The target is fibroblast growth factor 1 isoform X1 from Malacalcyonacea.

Target sequence: MNLIILTLTFYLQLLITRVSTLPLPRSKKAKTLPTTKASFPRIPSGQNGINISYPALLYIRHTGKFVKVTSNEINALTTKEDKHAELLLTARGKLVWTKYGFQRGISIQGKYSKTFVCMNSTGRVSLKKIFNKQKCLFYMKIHKNGYYTFRLVSNEKRFLGFKQNGETKLGHKTEYHHKAAWMVMQIKHS

Starting minibinder sequence: SSLVEALRAIKSMDAKEMEELAAEIAKHKEINPDDRKILREVAKRFKKARKKAEKSGSKEAKEELKETREALESLILELIFLLQP

Predicted starting complex, target first:
Amino acid sequence: MNLIILTLTFYLQLLITRVSTLPLPRSKKAKTLPTTKASFPRIPSGQNGINISYPALLYIRHTGKFVKVTSNEINALTTKEDKHAELLLTARGKLVWTKYGFQRGISIQGKYSKTFVCMNSTGRVSLKKIFNKQKCLFYMKIHKNGYYTFRLVSNEKRFLGFKQNGETKLGHKTEYHHKAAWMVMQIKHS
Amino acid sequence: SSLVEALRAIKSMDAKEMEELAAEIAKHKEINPDDRKILREVAKRFKKARKKAEKSGSKEAKEELKETREALESLILELIFLLQP
Repeated sequence: MNLIILTLTFYLQLLITRVSTLPLPRSKKAKTLPTTKASFPRIPSGQNGINISYPALLYIRHTGKFVKVTSNEINALTTKEDKHAELLLTARGKLVWTKYGFQRGISIQGKYSKTFVCMNSTGRVSLKKIFNKQKCLFYMKIHKNGYYTFRLVSNEKRFLGFKQNGETKLGHKTEYHHKAAWMVMQIKHS
Repeated sequence: SSLVEALRAIKSMDAKEMEELAAEIAKHKEINPDDRKILREVAKRFKKARKKAEKSGSKEAKEELKETREALESLILELIFLLQP
């Protein structure tokens, strides 16, 4: 059983029961006058986003293996014991209302290599040492079937994916319902 | 995966449970103030949409309730990801 699942389940239960026992904190009404110009709230430009990073592994349904990111190589043919299978997923920027709900952009980096997973204008996956928000930022979505997909923020029709031979698939030839796009994220805690 | 179970739990919650969960999450100082402000505003719209749908039952009120529920669900799921130990 996944320990994180147990923790979230207990956390949700504790949150519900604790509402009745918490002290009543005073909110500062005078500073929170909302100004909205759309159906949902919009964060002003220039506000600081929290960059929160998690070490994780990405299992690829299509290959049955893990994603590897080195300084010059990306494929889905490694095992979880390979140090280059350890990725750093970083939430960046602000929450954005999309057709898939509120989402935040995620960068994907080889933890050891410091290399970013990106996508060129041609739809080809590329590796970059320097983060570029137009090419290296994805919306991560979990689906009811338990798989994650990663959709390029700058082009909603492009998805990160891997062929059965473990090579990357062209982003514009990858769709959310393709097995090539289906990933399982395993967060590492040590 | 742990977020799949969180997604299923959130989708099974009634409106009052959703409102209470949103209020509790908004108290966490680990979440930046802008995200907490969005959460409070979306939760407020959800509560208004729920009350309006209970009162009028119109198709417009039901659509607004569905839309605000989806927005609140997705927002909570994103913020729970950030709260993982």

All structures and binding effects described here are computed predictions, not laboratory measurements.

## Mutant 1

Q: Binder S2 grazes target I5, while L75 in helix 4 rests on target L95 and F102. What do S2I and L75W do?

A: The calculation strongly disfavors them and finds no reliable binding arrangement. Tryptophan may be too bulky for the leucine's site, though S2I could contribute.

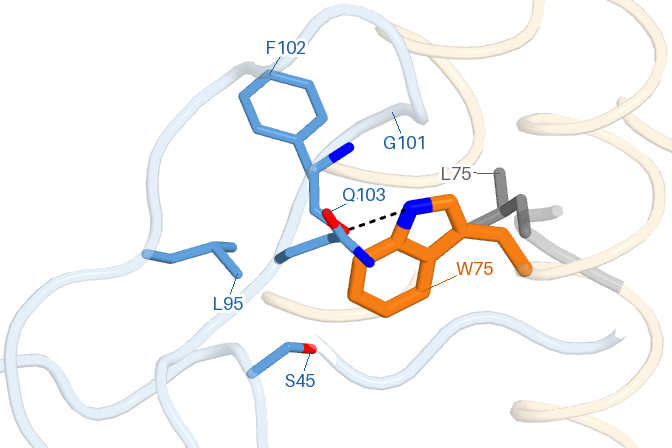
L75W near target L95 and F102, with the old side chain gray, the new one orange and target residues blue. Here and below, any dashes link polar atoms that lie close in one sampled model; the discussion ignores those that don't recur across predictions.

## Mutant 2

Q: In helix 2 of the starting design, E17 has no lasting target contact and L21 meets target L12. How do E17Q and L21F fare?

A: They are predicted to stabilize the complex greatly, and both are carried forward. The binder shifts, F21 spans target Y11, L12 and L15, and Q17 brushes target R18. The ring probably covers this hydrophobic helix more fully, but neither mutation is tested alone.

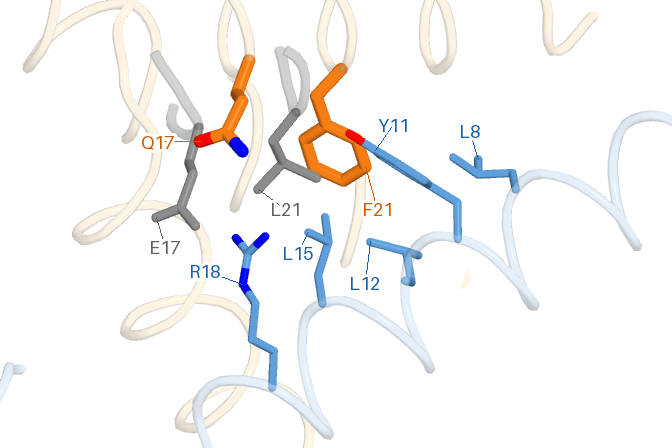
L21F and E17Q with target Y11, L12, L15 and R18.

## Mutant 3

Q: Binder loop residue N32 contacts target I50, and F81 in helix 4 lies against target Y54, M140 and M185. What follows from N32T and F81L?

A: This mutant is strongly disfavored relative to the best design so far. T32 hardly reaches target I50, and L81 retains only target M140. Leucine may be too small to fill the ring's place.

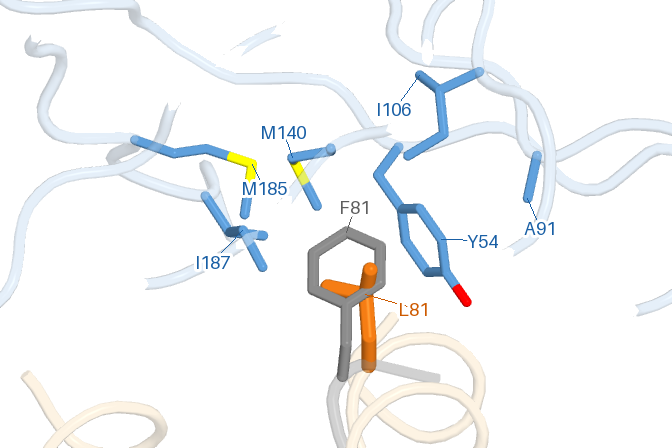
F81L with target Y54, M140 and M185.

## Mutant 4

Q: Binder A6 lightly touches target I16, and L75 sits against target L95 and F102. What happens with A6V and L75E?

A: A large destabilization is predicted, with no dependable placement of the binder. Burying a carboxylate against nonpolar side chains is a likely cause.

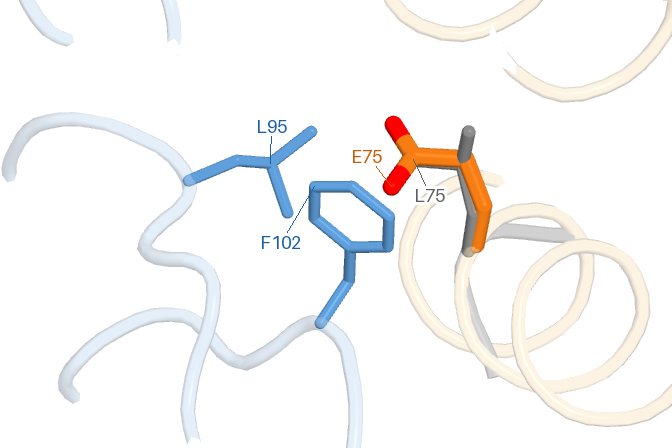
L75E overlaid on the earlier pose, beside target L95 and F102.

## Mutant 5

Q: L7 in binder helix 1 contacts target I142, H143 and K144, while binder loop residue E30 grazes target I5. What is the effect of L7Y and E30K?

A: The calculation favors the pair, which joins E17Q and L21F in the best design so far. Y7 keeps the same partners, and K30 has no steady contact. Binder E78 gains a hydrogen bond to the target R104 backbone and binder Q84 reaches target Y54, although contacts with target I4, L15 and I50 are lost. Tyrosine may suit its partly polar surroundings, but the charge reversal could also matter.

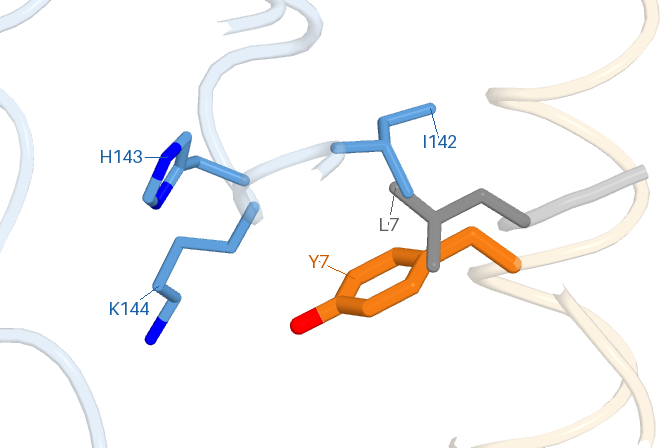
L7Y with target I142, H143 and K144.

## Mutant 6

Q: T68 in binder helix 4 meets target F40, and Q84 in the binder's tail meets target Y54 and I187. How do T68V and Q84M compare?

A: Predicted stability is about unchanged, and neither is kept. V68 loses its contact, and M84 retains only target I187. New contacts, including a hydrogen bond from binder R45 to the target S39 backbone, may offset the losses.

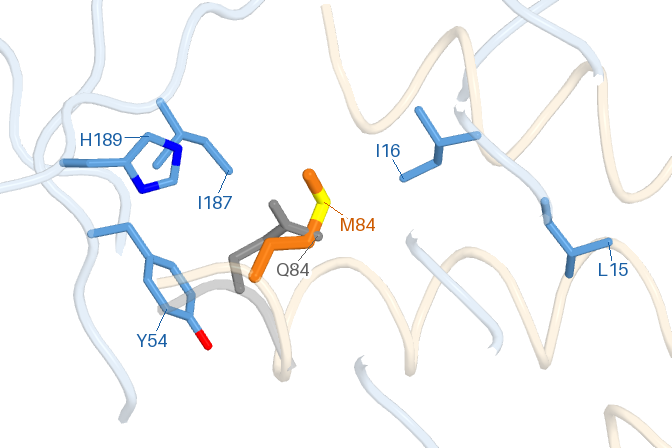
Q84M with target Y54, I187 and H189.

## Mutant 7

Q: I38 in binder helix 3 touches target I43, L95 and F102. Binder L82 contacts target I50 and hydrogen-bonds through its backbone to target Y54. What do I38V and L82I do?

A: The calculation shows no real preference, so the design stays as it is. V38 loses target L95, while I82 preserves the leucine's interactions. Both sites seem to tolerate a similar branched side chain.

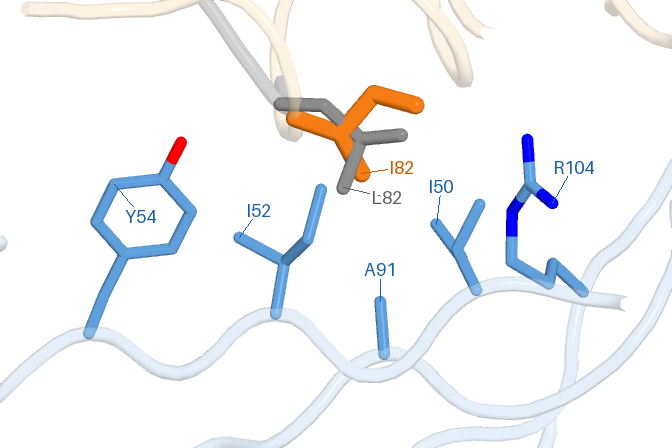
L82I with target I50, I52 and Y54.

## Mutant 8

Q: In binder helix 4, E67 lies against target K37, and L79 skims target L95 and R104. What comes of E67K and L79F?

A: They are predicted to destabilize the complex. F79 settles on target L95, but the binder shifts, K67 makes only glancing contacts, and Y7 loses target H143 and K144. Repulsion from target K37 or the added bulk of F79 could be responsible.

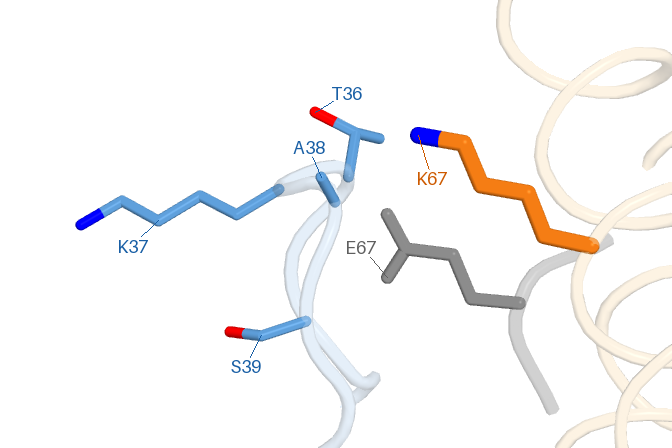
E67K with target T36, K37, A38 and S39.

## Mutant 9

Q: Binder D34 in helix 3 touches target G46, and F81 sits among target Y54, I106, M140 and M185. How do D34E and F81D fare?

A: The pair is heavily disfavored by the calculation, and no trustworthy pose emerges. Replacing a ring with a short, charged group probably forfeits hydrophobic packing and adds a cost for shedding water.

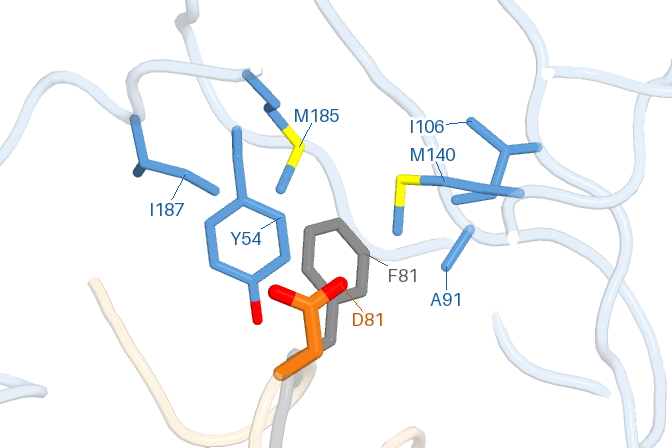
F81D overlaid on the earlier pose, among target Y54, I106, M140 and M185.

## Mutant 10

Q: In binder helix 3, I38 contacts target I43, L95 and F102, and R45 lies along target F40 and P41. What happens with I38M and R45M?

A: The complex is predicted to be greatly destabilized. M38 keeps its partners, but M45 loses target P41 and binder F21 loses target L12. Flexible methionine may fit less snugly than isoleucine, and it lacks arginine's charge and hydrogen-bond donors.

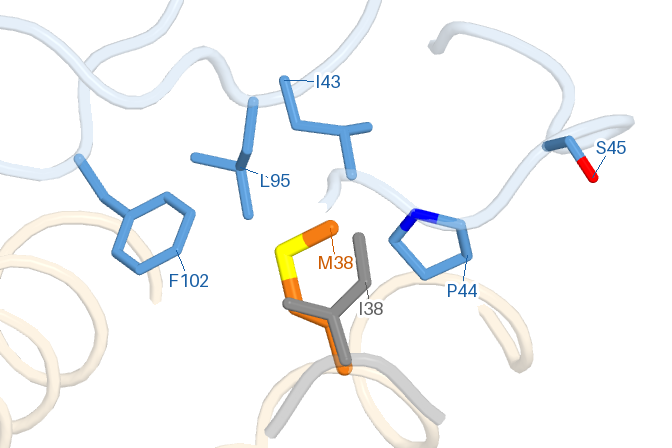
I38M with target I43, L95 and F102.

## Mutant 11

Q: Binder E24 in helix 2 has no steady partner. Binder E78 in helix 4 contacts target L95 and Q103 and hydrogen-bonds to the target R104 backbone. What do E24M and E78N do?

A: The calculation disfavors them. M24 reaches target L8 and Y11, while N78 loses target Q103 but bonds to the backbone of target F102 and R104. These contacts do not readily explain the result, though losing negative charge near target R104 might.

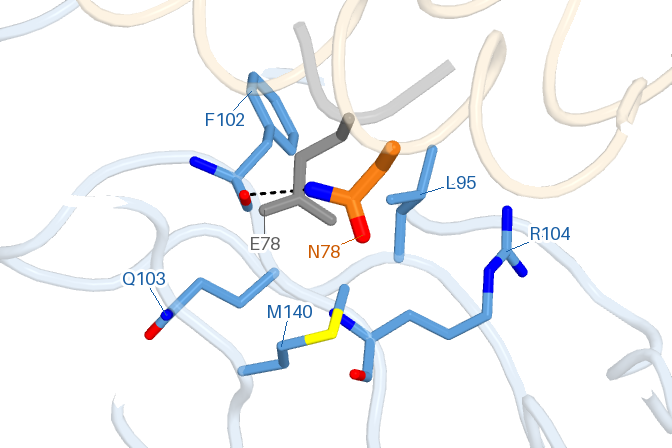
E78N with target L95, F102, Q103 and R104.

## Mutant 12

Q: L3 in binder helix 1 rests on target Y148, and binder E24 makes no lasting contact. What follows from L3M and E24F?

A: The mutant is neither favored nor disfavored by the calculation and is set aside. M3 still meets target Y148, and F24 finds no steady partner. Methionine appears to be an adequate stand-in for this leucine.

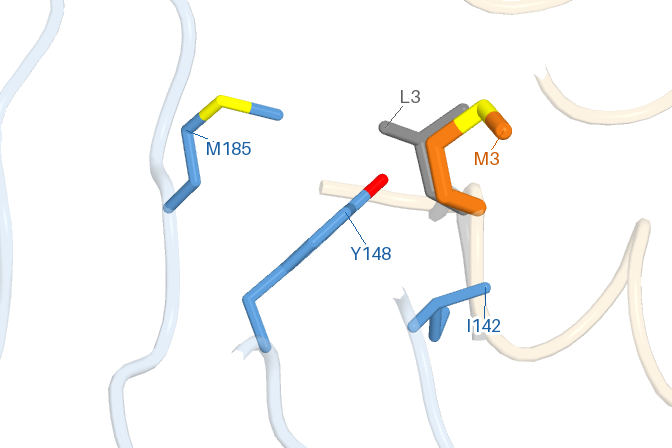
L3M with target I142, Y148 and M185.

## Mutant 13

Q: Binder L82 engages target I50 and Y54, and the binder's terminal P85 touches target I16 and H189. What is the effect of L82P and P85Q?

A: Strong destabilization is predicted. The binder moves, P82 loses the leucine's contacts, Q85 only brushes the target, and F81 parts from target I106. Proline, lacking a backbone NH, may distort the end of helix 4.

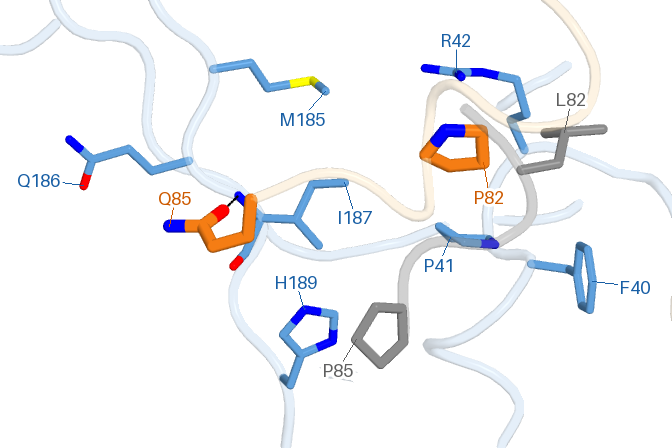
P85Q and L82P, with the old binder overlaid on the new pose and target F40, M185, I187 and H189 shown.

## Mutant 14

Q: Binder loop residue M13 grazes target L8, and I38 contacts target I43, L95 and F102. How do M13E and I38M compare?

A: This combination is disfavored by the calculation. The pose shifts, E13 has no steady contact, and binder M38 and D35 both lose target L95. A second setback involving I38M suggests that branching suits this site, though both cases include another mutation.

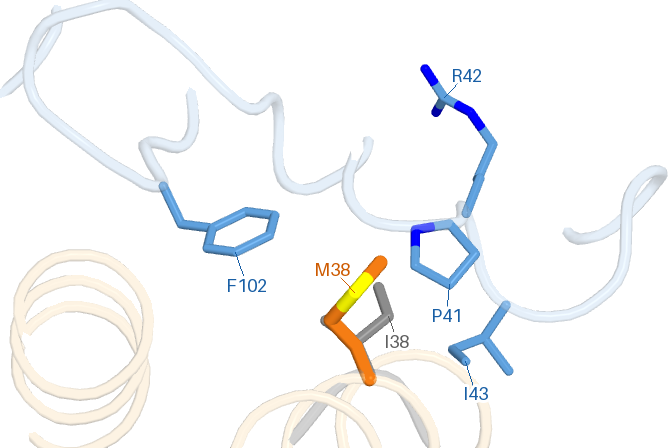
I38M near target I43 and F102, with the old binder overlaid on the new pose.

## Mutant 15

Q: V4 in binder helix 1 touches target I142 and G146, and binder D34 touches target G46. What comes of V4P and D34E?

A: Predicted stability holds about level, and neither is adopted. In a shifted pose, P4 keeps the valine's partners, while E34 meets target I43 and Q47 and forms a salt bridge with target K94. Proline is probably tolerated because it lies in the helix's first turn. The tolerance of D34E also points to F81D as the main problem in mutant 9.

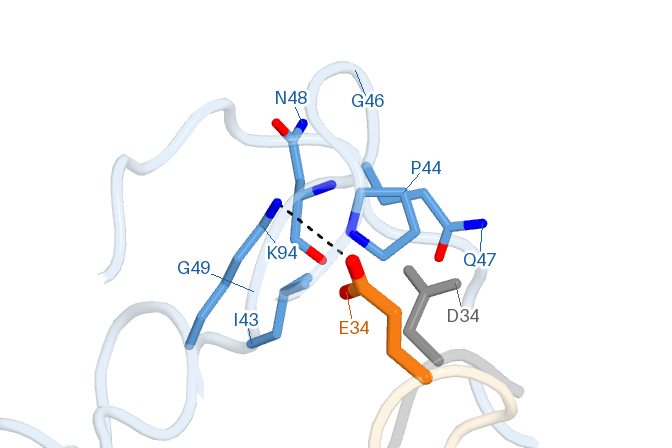
D34E with target I43, G46, Q47 and K94.

## Mutant 16

Q: Binder R45 lies along target F40 and P41, and binder L75 against target L95 and F102. What happens with R45Q and L75A?

A: They are predicted to destabilize the complex severely, leaving the binder's position unresolved. Alanine probably opens a gap in the hydrophobic interface, and shortening R45 may add to the loss.

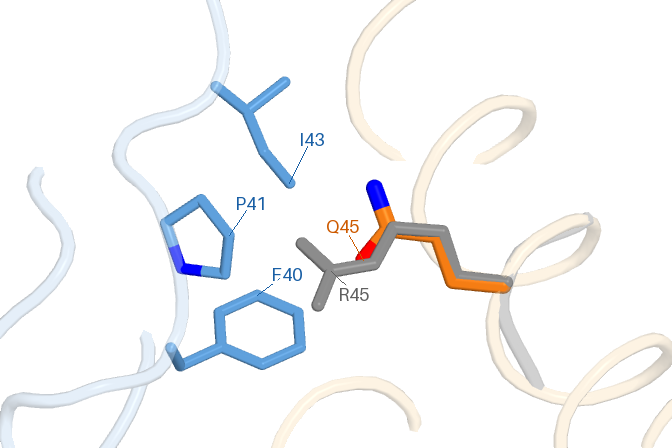
R45Q overlaid on the earlier pose, near target F40, P41 and I43.

## Mutant 17

Q: Binder F21 contacts target L12, and binder Q84 contacts target Y54 and I187. How do F21M and Q84M fare?

A: The calculation is essentially indifferent, so neither is retained. The binder shifts, M21 covers target Y11 and L12, and M84 merely grazes target I5. A long nonpolar side chain can apparently substitute for the ring at position 21.

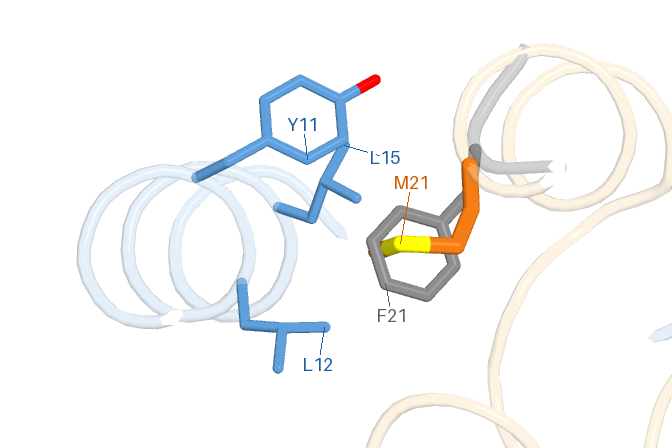
F21M near target Y11, L12 and L15, with the old binder overlaid on the new pose.

## Mutant 18

Q: In binder helix 4, E78 engages target L95, Q103 and the R104 backbone, while L83 touches target I16. What do E78P and L83I do?

A: The calculation strongly disfavors this mutant and yields no credible bound arrangement. Proline probably disrupts the helix between binder L75 and F81, besides removing the glutamate's interactions.

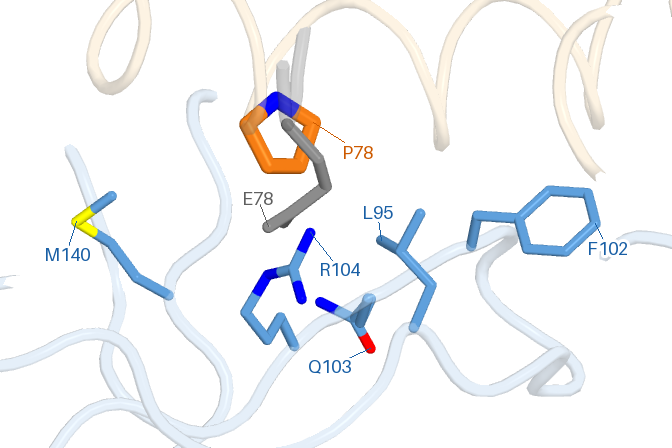
E78P overlaid on the earlier pose, near target L95, Q103 and R104.

## What the predictions favor

The best design overall is mutant 5, which carries L7Y, E17Q, L21F and E30K and is strongly favored over the start by the calculation.

Final sequence: SSLVEAYRAIKSMDAKQMEEFAAEIAKHKKINPDDRKILREVAKRFKKARKKAEKSGSKEAKEELKETREALESLILELIFLLQP

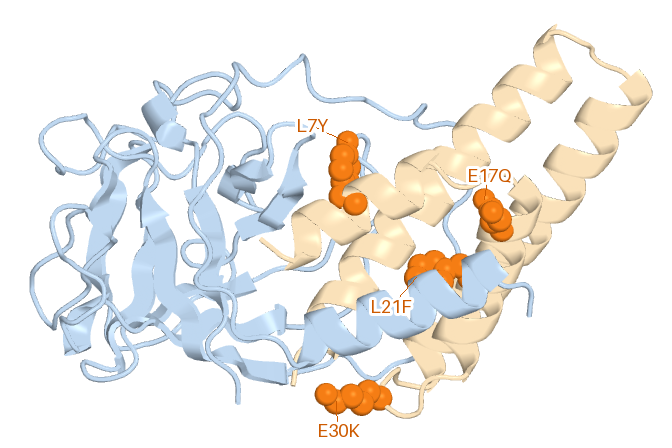
The final complex, with the target pale blue, the binder pale orange and side chains that differ from the start as orange spheres.

The predictions favor a hydrophobic core on binder helix 4: leucine at 75 against target L95 and F102, and an aromatic ring at 81 among target Y54, I106, M140 and M185. Around it, they favor glutamate at 78 near target R104, branched nonpolar residues at 38 and 82, and probably arginine at 45. Phenylalanine or methionine at binder position 21 suits the helix around target L12, and tyrosine at 7 fits beside target I142 to K144. Binder positions 3, 4, 34 and 84 appear more forgiving.

The predictions argue against charged or smaller residues at binder positions 75 and 81, tryptophan at 75, methionine at 38 and proline within helix 4. Added contacts alone do not ensure better predicted binding. Because every mutant pairs two mutations, these preferences for single positions remain inferences.